Student: How can a helical binder fit a surface where aromatic rings and prolines lie among charged side chains? The target is an archaeal pyridoxamine 5'-phosphate oxidase N-terminal domain-containing protein.

Target sequence: MDSKIIKLFEEPNLVFIATIMKDGSPQLSPVWADFKDEHVLVNTAEGRIKHKNVLRDPRVAISVVNHNNPLDMTTIRGKVIDIIPDYEYKHANKLTKKYMGKEKYPFKQPGEKRIIFKILPEKVFVLPKLKMNQDC

Starting 70-residue minibinder: MTDEEKAARAKDIIERLQNGLSPESAAAELAELFGAPISLNFVYELYSEAGDSDYEKLARKIVKWFRENR

Predicted starting complex, target first:
Amino acid sequence: MDSKIIKLFEEPNLVFIATIMKDGSPQLSPVWADFKDEHVLVNTAEGRIKHKNVLRDPRVAISVVNHNNPLDMTTIRGKVIDIIPDYEYKHANKLTKKYMGKEKYPFKQPGEKRIIFKILPEKVFVLPKLKMNQDC
Amino acid sequence: MTDEEKAARAKDIIERLQNGLSPESAAAELAELFGAPISLNFVYELYSEAGDSDYEKLARKIVKWFRENR
């Protein structure tokens, strides 16, 4: 994976994920995510709509946009290949540190089970940022 | 303002966020409520987590979180 794309996920940039509803329509939602070992890791909870969607159809689309330069962005089509339990909020807390600079995930609910979508990228599109320097 | 009053106001903000209140406005209202800066990263995660959640329960968790993680 290109190091520029990895950097977009390592920085606190907003990520949106599209999943497929039962009727085939798209569902788009904001998520916290990072990148590890050639996979996008999205944190969510058991029983969310996006969780039910990927259990039925693992195809997803993802966008990440550099908050300092919105012409620097990446979109990914891929598949959820594994759903990993987030024991003791380890991943959620790591993401909280990245996105907020705090140690503990703010939305912890009693009895809630956090999970991680392990997403394999299949098609990647990177928006070029150089058009302003060519000609008018 | 009591924790109960904060939770009621936070519940209202969460409900309005789910019904079209802008993330920027929600951040401003939460910042005023808790006396702390609120990032858009917090608001977007709140929006995502509030989808199927009991708003009152989530609001109470946020009030507790801000008390404990200032």

Tutor: It must cover nonpolar patches while finding partners for the polar groups it buries. All structures and outcomes here are computed predictions, unverified by measurement. Each trial changes the binder and is compared with the parent, the best design so far.

Student: Binder S48, in helix 3, touches target P30 and hydrogen-bonds to its backbone and to K50. What should S to M at position 48 do?

Tutor: Probably weaken engagement greatly. No reliable pose emerges, perhaps because methionine needs too much room.

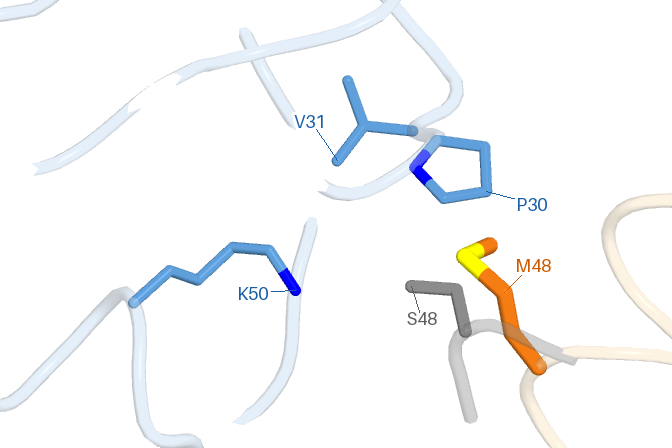
S to M at position 48, with the old side chain gray, the new orange, and target P30, V31 and K50 blue. In every panel, a dashed line is a polar contact in that particular model; the description keeps to bonds found in a majority of the models.

Student: Binder K61, in helix 4, grazes target K108, Q109 and P110. Would K to A at position 61 be preferred?

Tutor: Yes, predicted binding is far better, making this the parent. Alanine brushes target P106, F107 and K108. Binder D52 gains target R48 and I49, while binder Y44 loses target F16. Removing a long, positive side chain beside a target lysine may ease the approach.

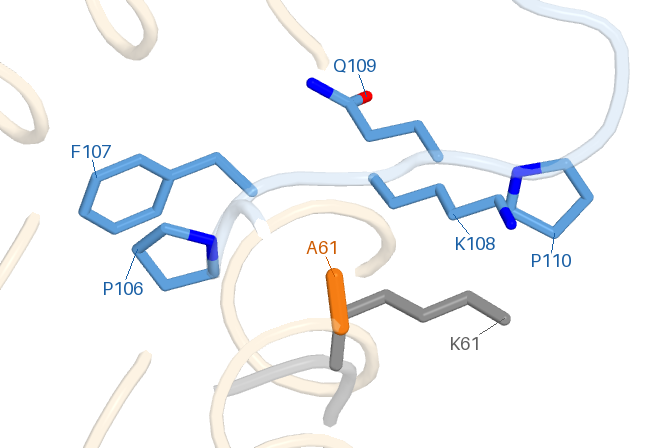
K to A at position 61, near target F107, K108 and Q109.

Student: Binder F42 rests against target M100, P106 and F107, and binder D52 against target R48 and I49. Does F to T at position 42, with D to L at position 52, retain binding?

Tutor: It is predicted to fall far short, with no dependable pose. Lost ring packing or a lost hydrogen bond to target I49 could be responsible.

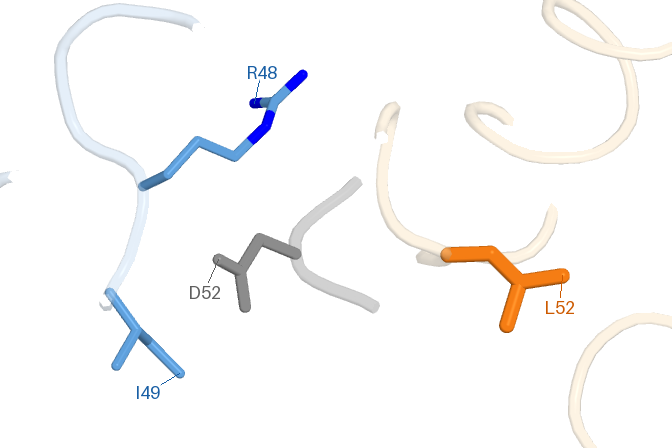
D to L at position 52, overlaid on the earlier pose beside target R48 and I49.

Student: Binder S53 hydrogen-bonds to target R48 and Q109; binder W65 meets target M100, K102, K104 and P106. What follows from S to Y at position 53 with W to L at position 65?

Tutor: Probably much weaker engagement. The binder's placement becomes uncertain; tyrosine may crowd its loop, or leucine cover too little surface.

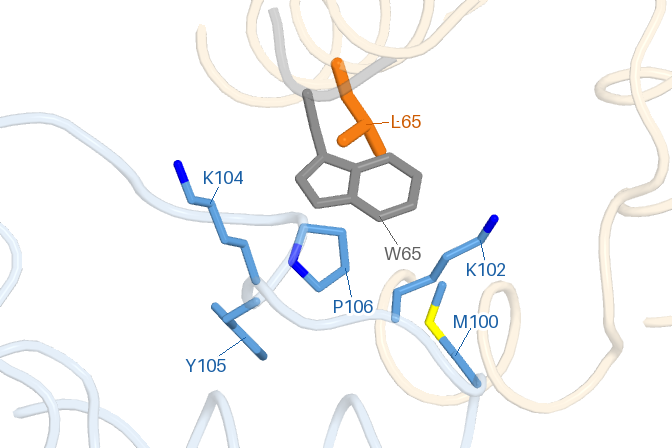
W to L at position 65, near target M100, K102 and P106.

Student: Would F to L at position 42 alone, replacing the ring against target M100, P106 and F107, be preferred?

Tutor: No, the parent is expected to bind far better. No convincing complex forms, suggesting that this patch needs phenylalanine's size or flat shape as well as its hydrophobicity.

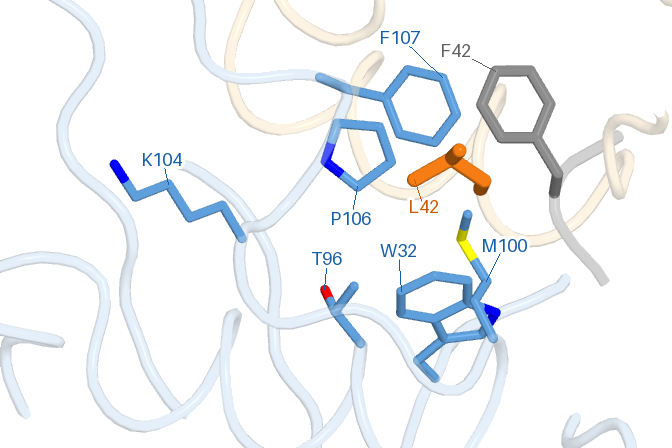
F to L at position 42, overlaid on the earlier pose beside target M100, P106 and F107.

Student: Binder E45 touches target W32 and F107 and hydrogen-bonds to Y105. Does E to F at position 45 retain binding alongside S to P at position 53, which replaces the partner of target R48 and Q109?

Tutor: It falls far short in prediction, without a settled pose. Both changes remove hydrogen-bonding groups, so either could contribute.

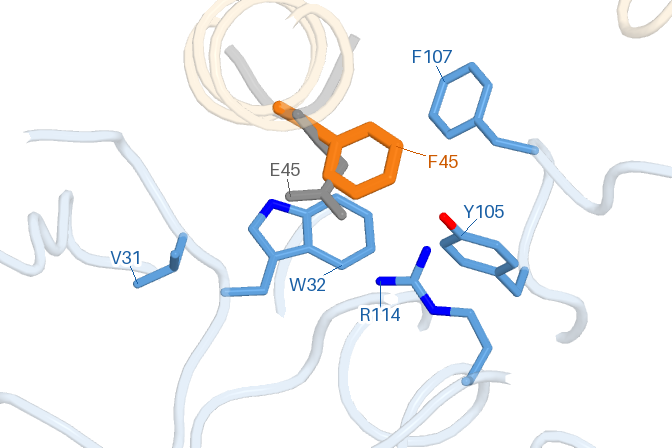
E to F at position 45, near target W32, Y105 and F107.

Student: Binder G51 has no lasting contact, and binder N69 skims target K104. Predict the effect of G to M at position 51 with N to T at position 69.

Tutor: Probably stronger engagement, and both carry forward. Methionine reaches target S29, while threonine makes no stable contact. Binder K57 gains target Q109, and binder S53 loses target R48. Added packing or a steadier helix may help, though neither change is isolated.

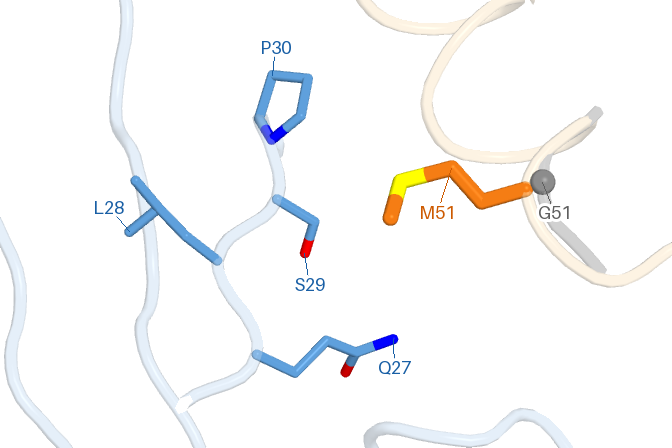
G to M at position 51, near target Q27, S29 and P30.

Student: Would E to P at position 45 with Y to A at position 47 be preferred? The glutamate meets target W32, Y105 and F107, and the tyrosine target P30.

Tutor: No, the parent's predicted binding is better. Proline keeps target W32 and F107 but loses Y105, and alanine loses P30. Proline may also strain the helix.

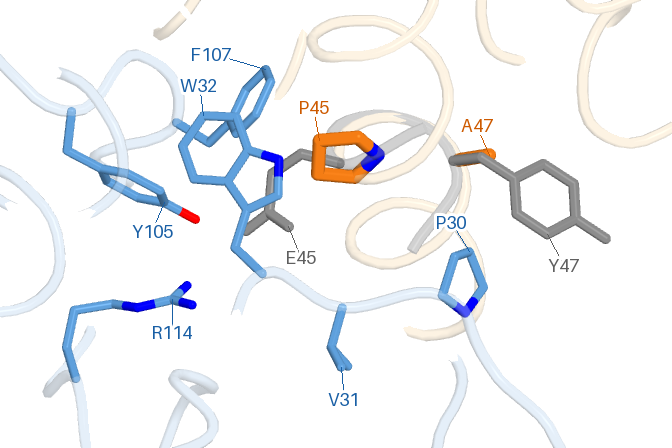
E to P at position 45 and Y to A at position 47, near target P30, W32 and Y105.

Student: Binder S48 sits against target P30, while binder E49 forms salt bridges with target R48 and R114. Does S to Y at position 48, with E to W at position 49, retain binding?

Tutor: Modelled binding falls far short, with no trustworthy arrangement. Crowding by the rings and lost charge pairing are both plausible causes.

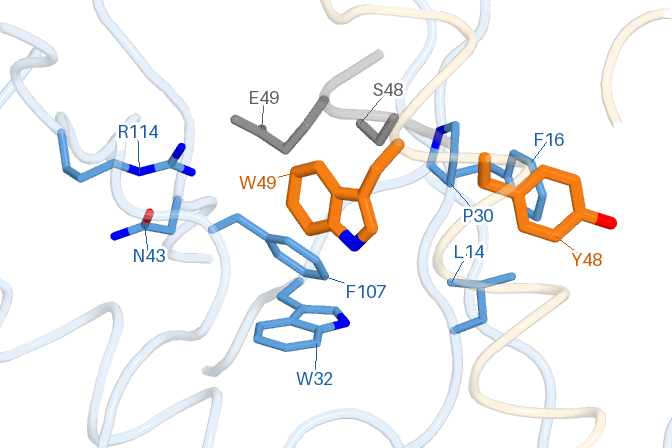
S to Y at position 48 and E to W at position 49, near target P30, F107 and R114.

Student: Binder Y44 touches target L14; binder D52 pairs with target R48 and bonds to I49's backbone. What about Y to I at position 44 with D to R at position 52?

Tutor: Probably much weaker engagement. Isoleucine touches target L14 and P30, but arginine keeps only its packing against I49. Binder N41 and S53 also lose hydrogen bonds. Repulsion from target R48 may contribute.

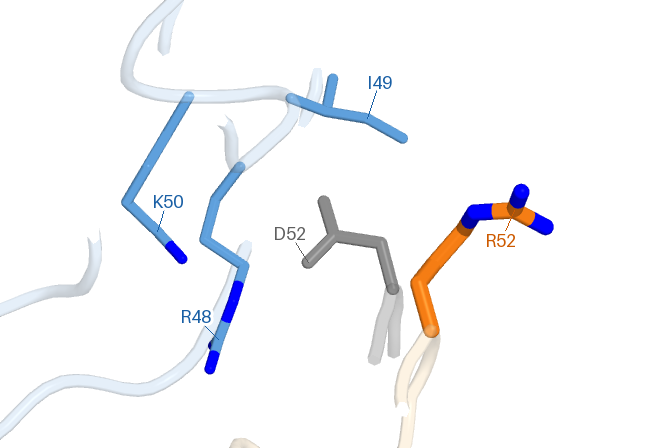
D to R at position 52, near target R48, I49 and K50.

Student: Would D to F at position 52 with E to D at position 68 be preferred? The old residues form salt bridges with target R48 and K104, respectively.

Tutor: No, computed binding strongly favors the parent. Phenylalanine lies against target S29 and R48, but both salt bridges vanish, as does binder N41's bond to target W32. Packing apparently cannot repay those losses.

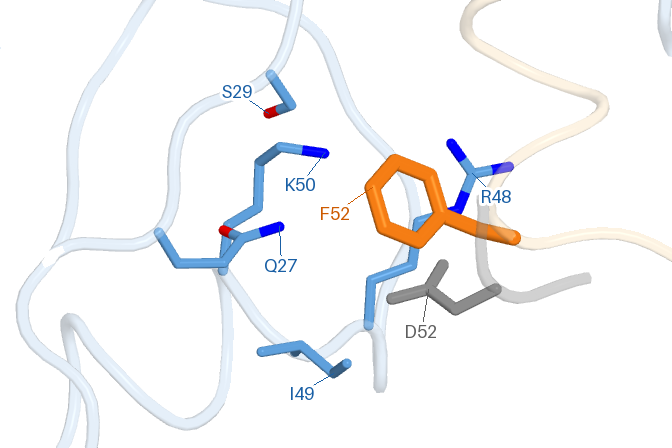
D to F at position 52, near target S29, R48 and I49.

Student: Binder N41 hydrogen-bonds to target W32 and Y99. Does N to W at position 41 retain binding alongside D to L at position 52, beside target R48 and I49?

Tutor: It is expected to fall far short. Tryptophan spreads over target P12, N13, L14, H67 and Y99, and leucine still touches R48 and I49. Both positions lose their polar bonds, which may outweigh the extra coverage.

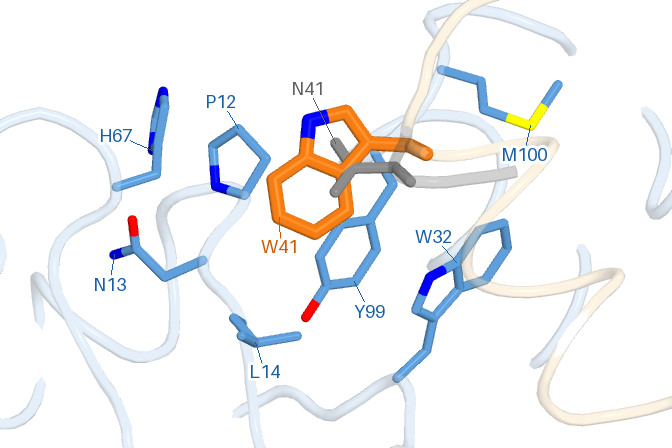
N to W at position 41, near target P12, L14 and Y99.

Student: Binder E45 bonds to target Y105, and binder D54 grazes target Q109. What should E to I at position 45 with D to N at position 54 do?

Tutor: Probably leave engagement about the same, so the parent stays. Isoleucine contacts target V31, W32 and F107, and asparagine still grazes Q109. Binder E49 takes over the bond to target Y105, possibly compensating.

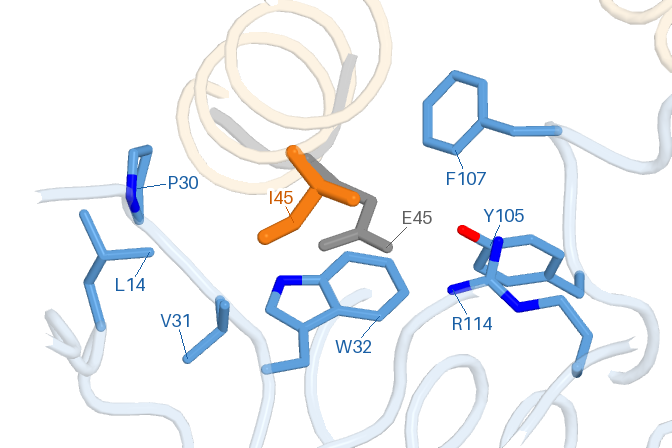
E to I at position 45, near target V31, W32 and F107.

Student: Would E to I at position 45 be preferred with S to A at position 48? The old residues bond to target Y105 and P30, respectively.

Tutor: No, the parent should bind better, by prediction. Isoleucine packs as before; alanine touches target P30 without the hydrogen bond, and binder Y47 loses that proline. The previous trial points to alanine as the cost, although position 54 also differs.

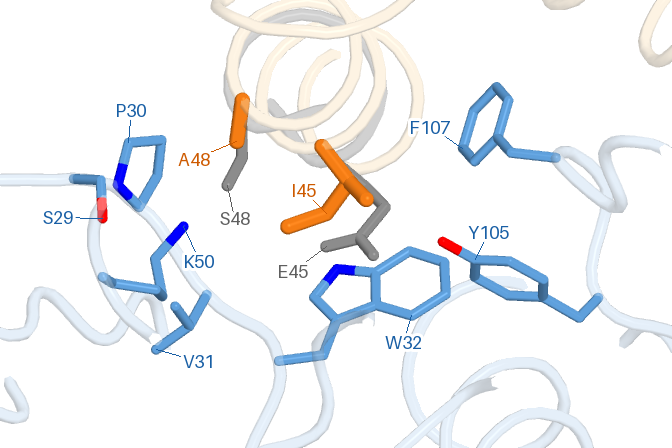
E to I at position 45 and S to A at position 48, near target P30, V31 and W32.

Student: How does S to G at position 48, with D to E at position 52, compare? The serine bonds to target P30, and the aspartate to target R48 and I49.

Tutor: It exceeds the parent's predicted binding and replaces it. Glycine scarcely meets target P30. Glutamate trades the salt bridge with target R48 for one with K50, and hydrogen-bonds to Q27 and the backbones of I49 and K50. Binder E45 gains a bond to target W32's backbone. Longer reach and reduced bulk may work together.

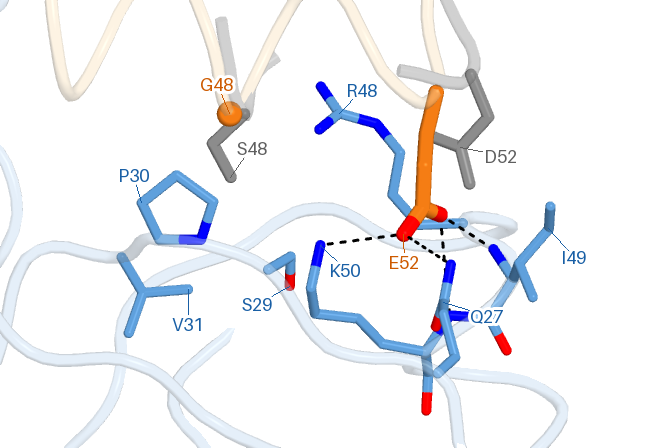
S to G at position 48 and D to E at position 52, near target Q27, P30 and K50.

Student: Binder E52 holds that network, while binder E49 touches target F107 and pairs with R48 and R114. What follows from E to D at position 49 with E to P at position 52?

Tutor: Probably much weaker engagement. Aspartate keeps both salt bridges but loses target F107, and proline has no persistent contact. The lost network or a distorted helix could explain it.

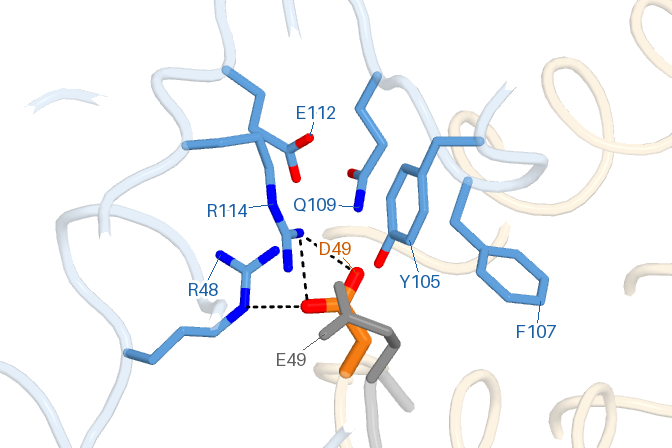
E to D at position 49, near target R48, F107 and R114.

Student: Would F to I at position 42 with G to M at position 48 be preferred? The ring covers target M100, P106 and F107; the glycine skims target P30.

Tutor: No, predicted binding is far better for the parent. The variant finds no credible pose, echoing the single changes at both positions.

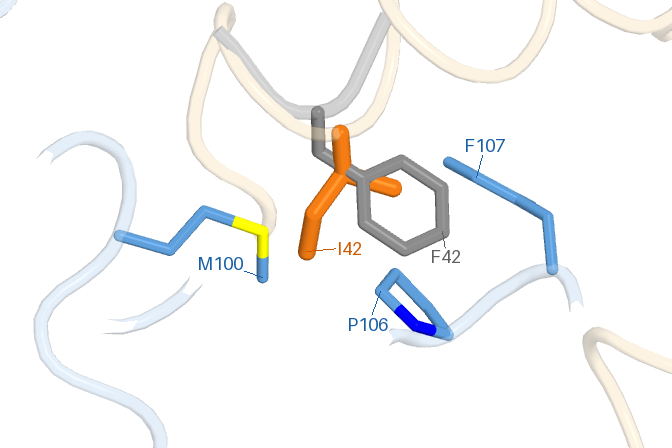
F to I at position 42, overlaid on the earlier pose beside target M100, P106 and F107.

Student: Binder E45 bonds to target W32 and Y105, and binder E49 to target R48 and R114. Does E to M at position 45, with E to D at position 49, retain binding?

Tutor: It falls far short in the model. Methionine contacts target V31, W32 and F107. Aspartate bonds to target R48 and Y105 but loses R114 and F107, perhaps through its shorter reach.

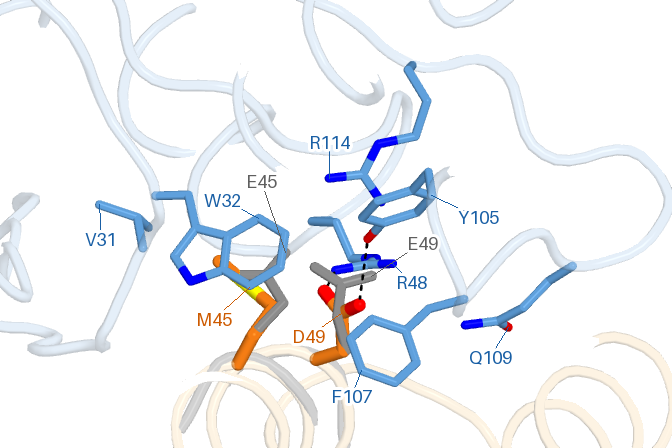
E to M at position 45 and E to D at position 49, near target W32, R48 and R114.

Student: Binder W65 covers target M100, K102, K104 and P106, bonding to K104's backbone. Predict the effect of W to Y at position 65.

Tutor: Probably no real difference in engagement, so the parent stays. Tyrosine lies against target K104, Y105 and P106, suggesting that another aromatic ring can serve without that bond.

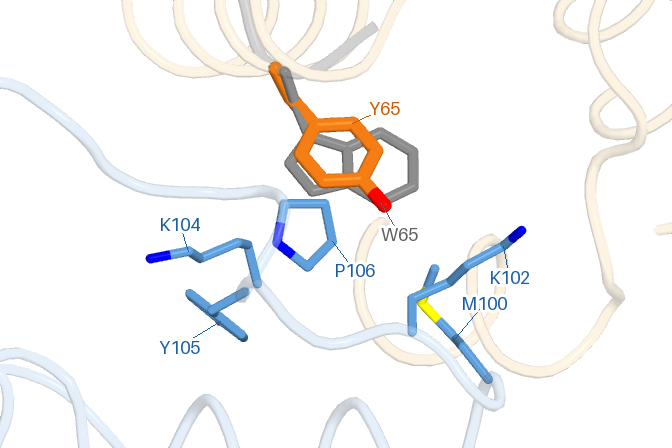
W to Y at position 65, near target K104, Y105 and P106.

Student: Which design is best overall?

Tutor: The one carrying G48, M51, E52, A61 and T69. Its predicted binding is far better than the start's, and its interface is modelled with confidence.

Final sequence: MTDEEKAARAKDIIERLQNGLSPESAAAELAELFGAPISLNFVYELYGEAMESDYEKLARAIVKWFRETR

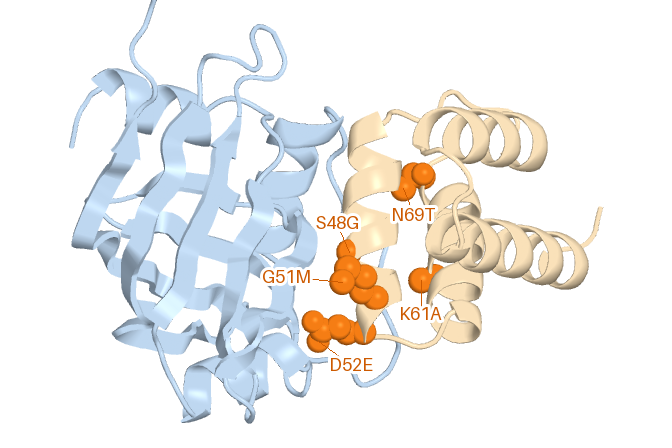
The final complex, with the target pale blue, the binder pale orange, and side chains differing from the start as orange spheres.

Student: What does this target want from a binder?

Tutor: The predictions favor nonpolar packing around target M100, P106 and F107, supplied by binder F42, L46, L58, I62 and an aromatic at 65, with alanine over lysine at 61. They also favor acids facing the target's basic residues: binder E49 for target R48 and R114, and binder E52, accompanied by G48, for target K50.

Binder N41 bonds to target Y99, and binder M51, favored together with T69, reaches target S29. Position 45 suits glutamate, though isoleucine can be tolerated. The predictions argue against bulk at 48 and losing the ring at 42. Less certainly, since these changes come paired with others, they disfavor shortening 49, removing the acid at 52, and placing proline in helix 3.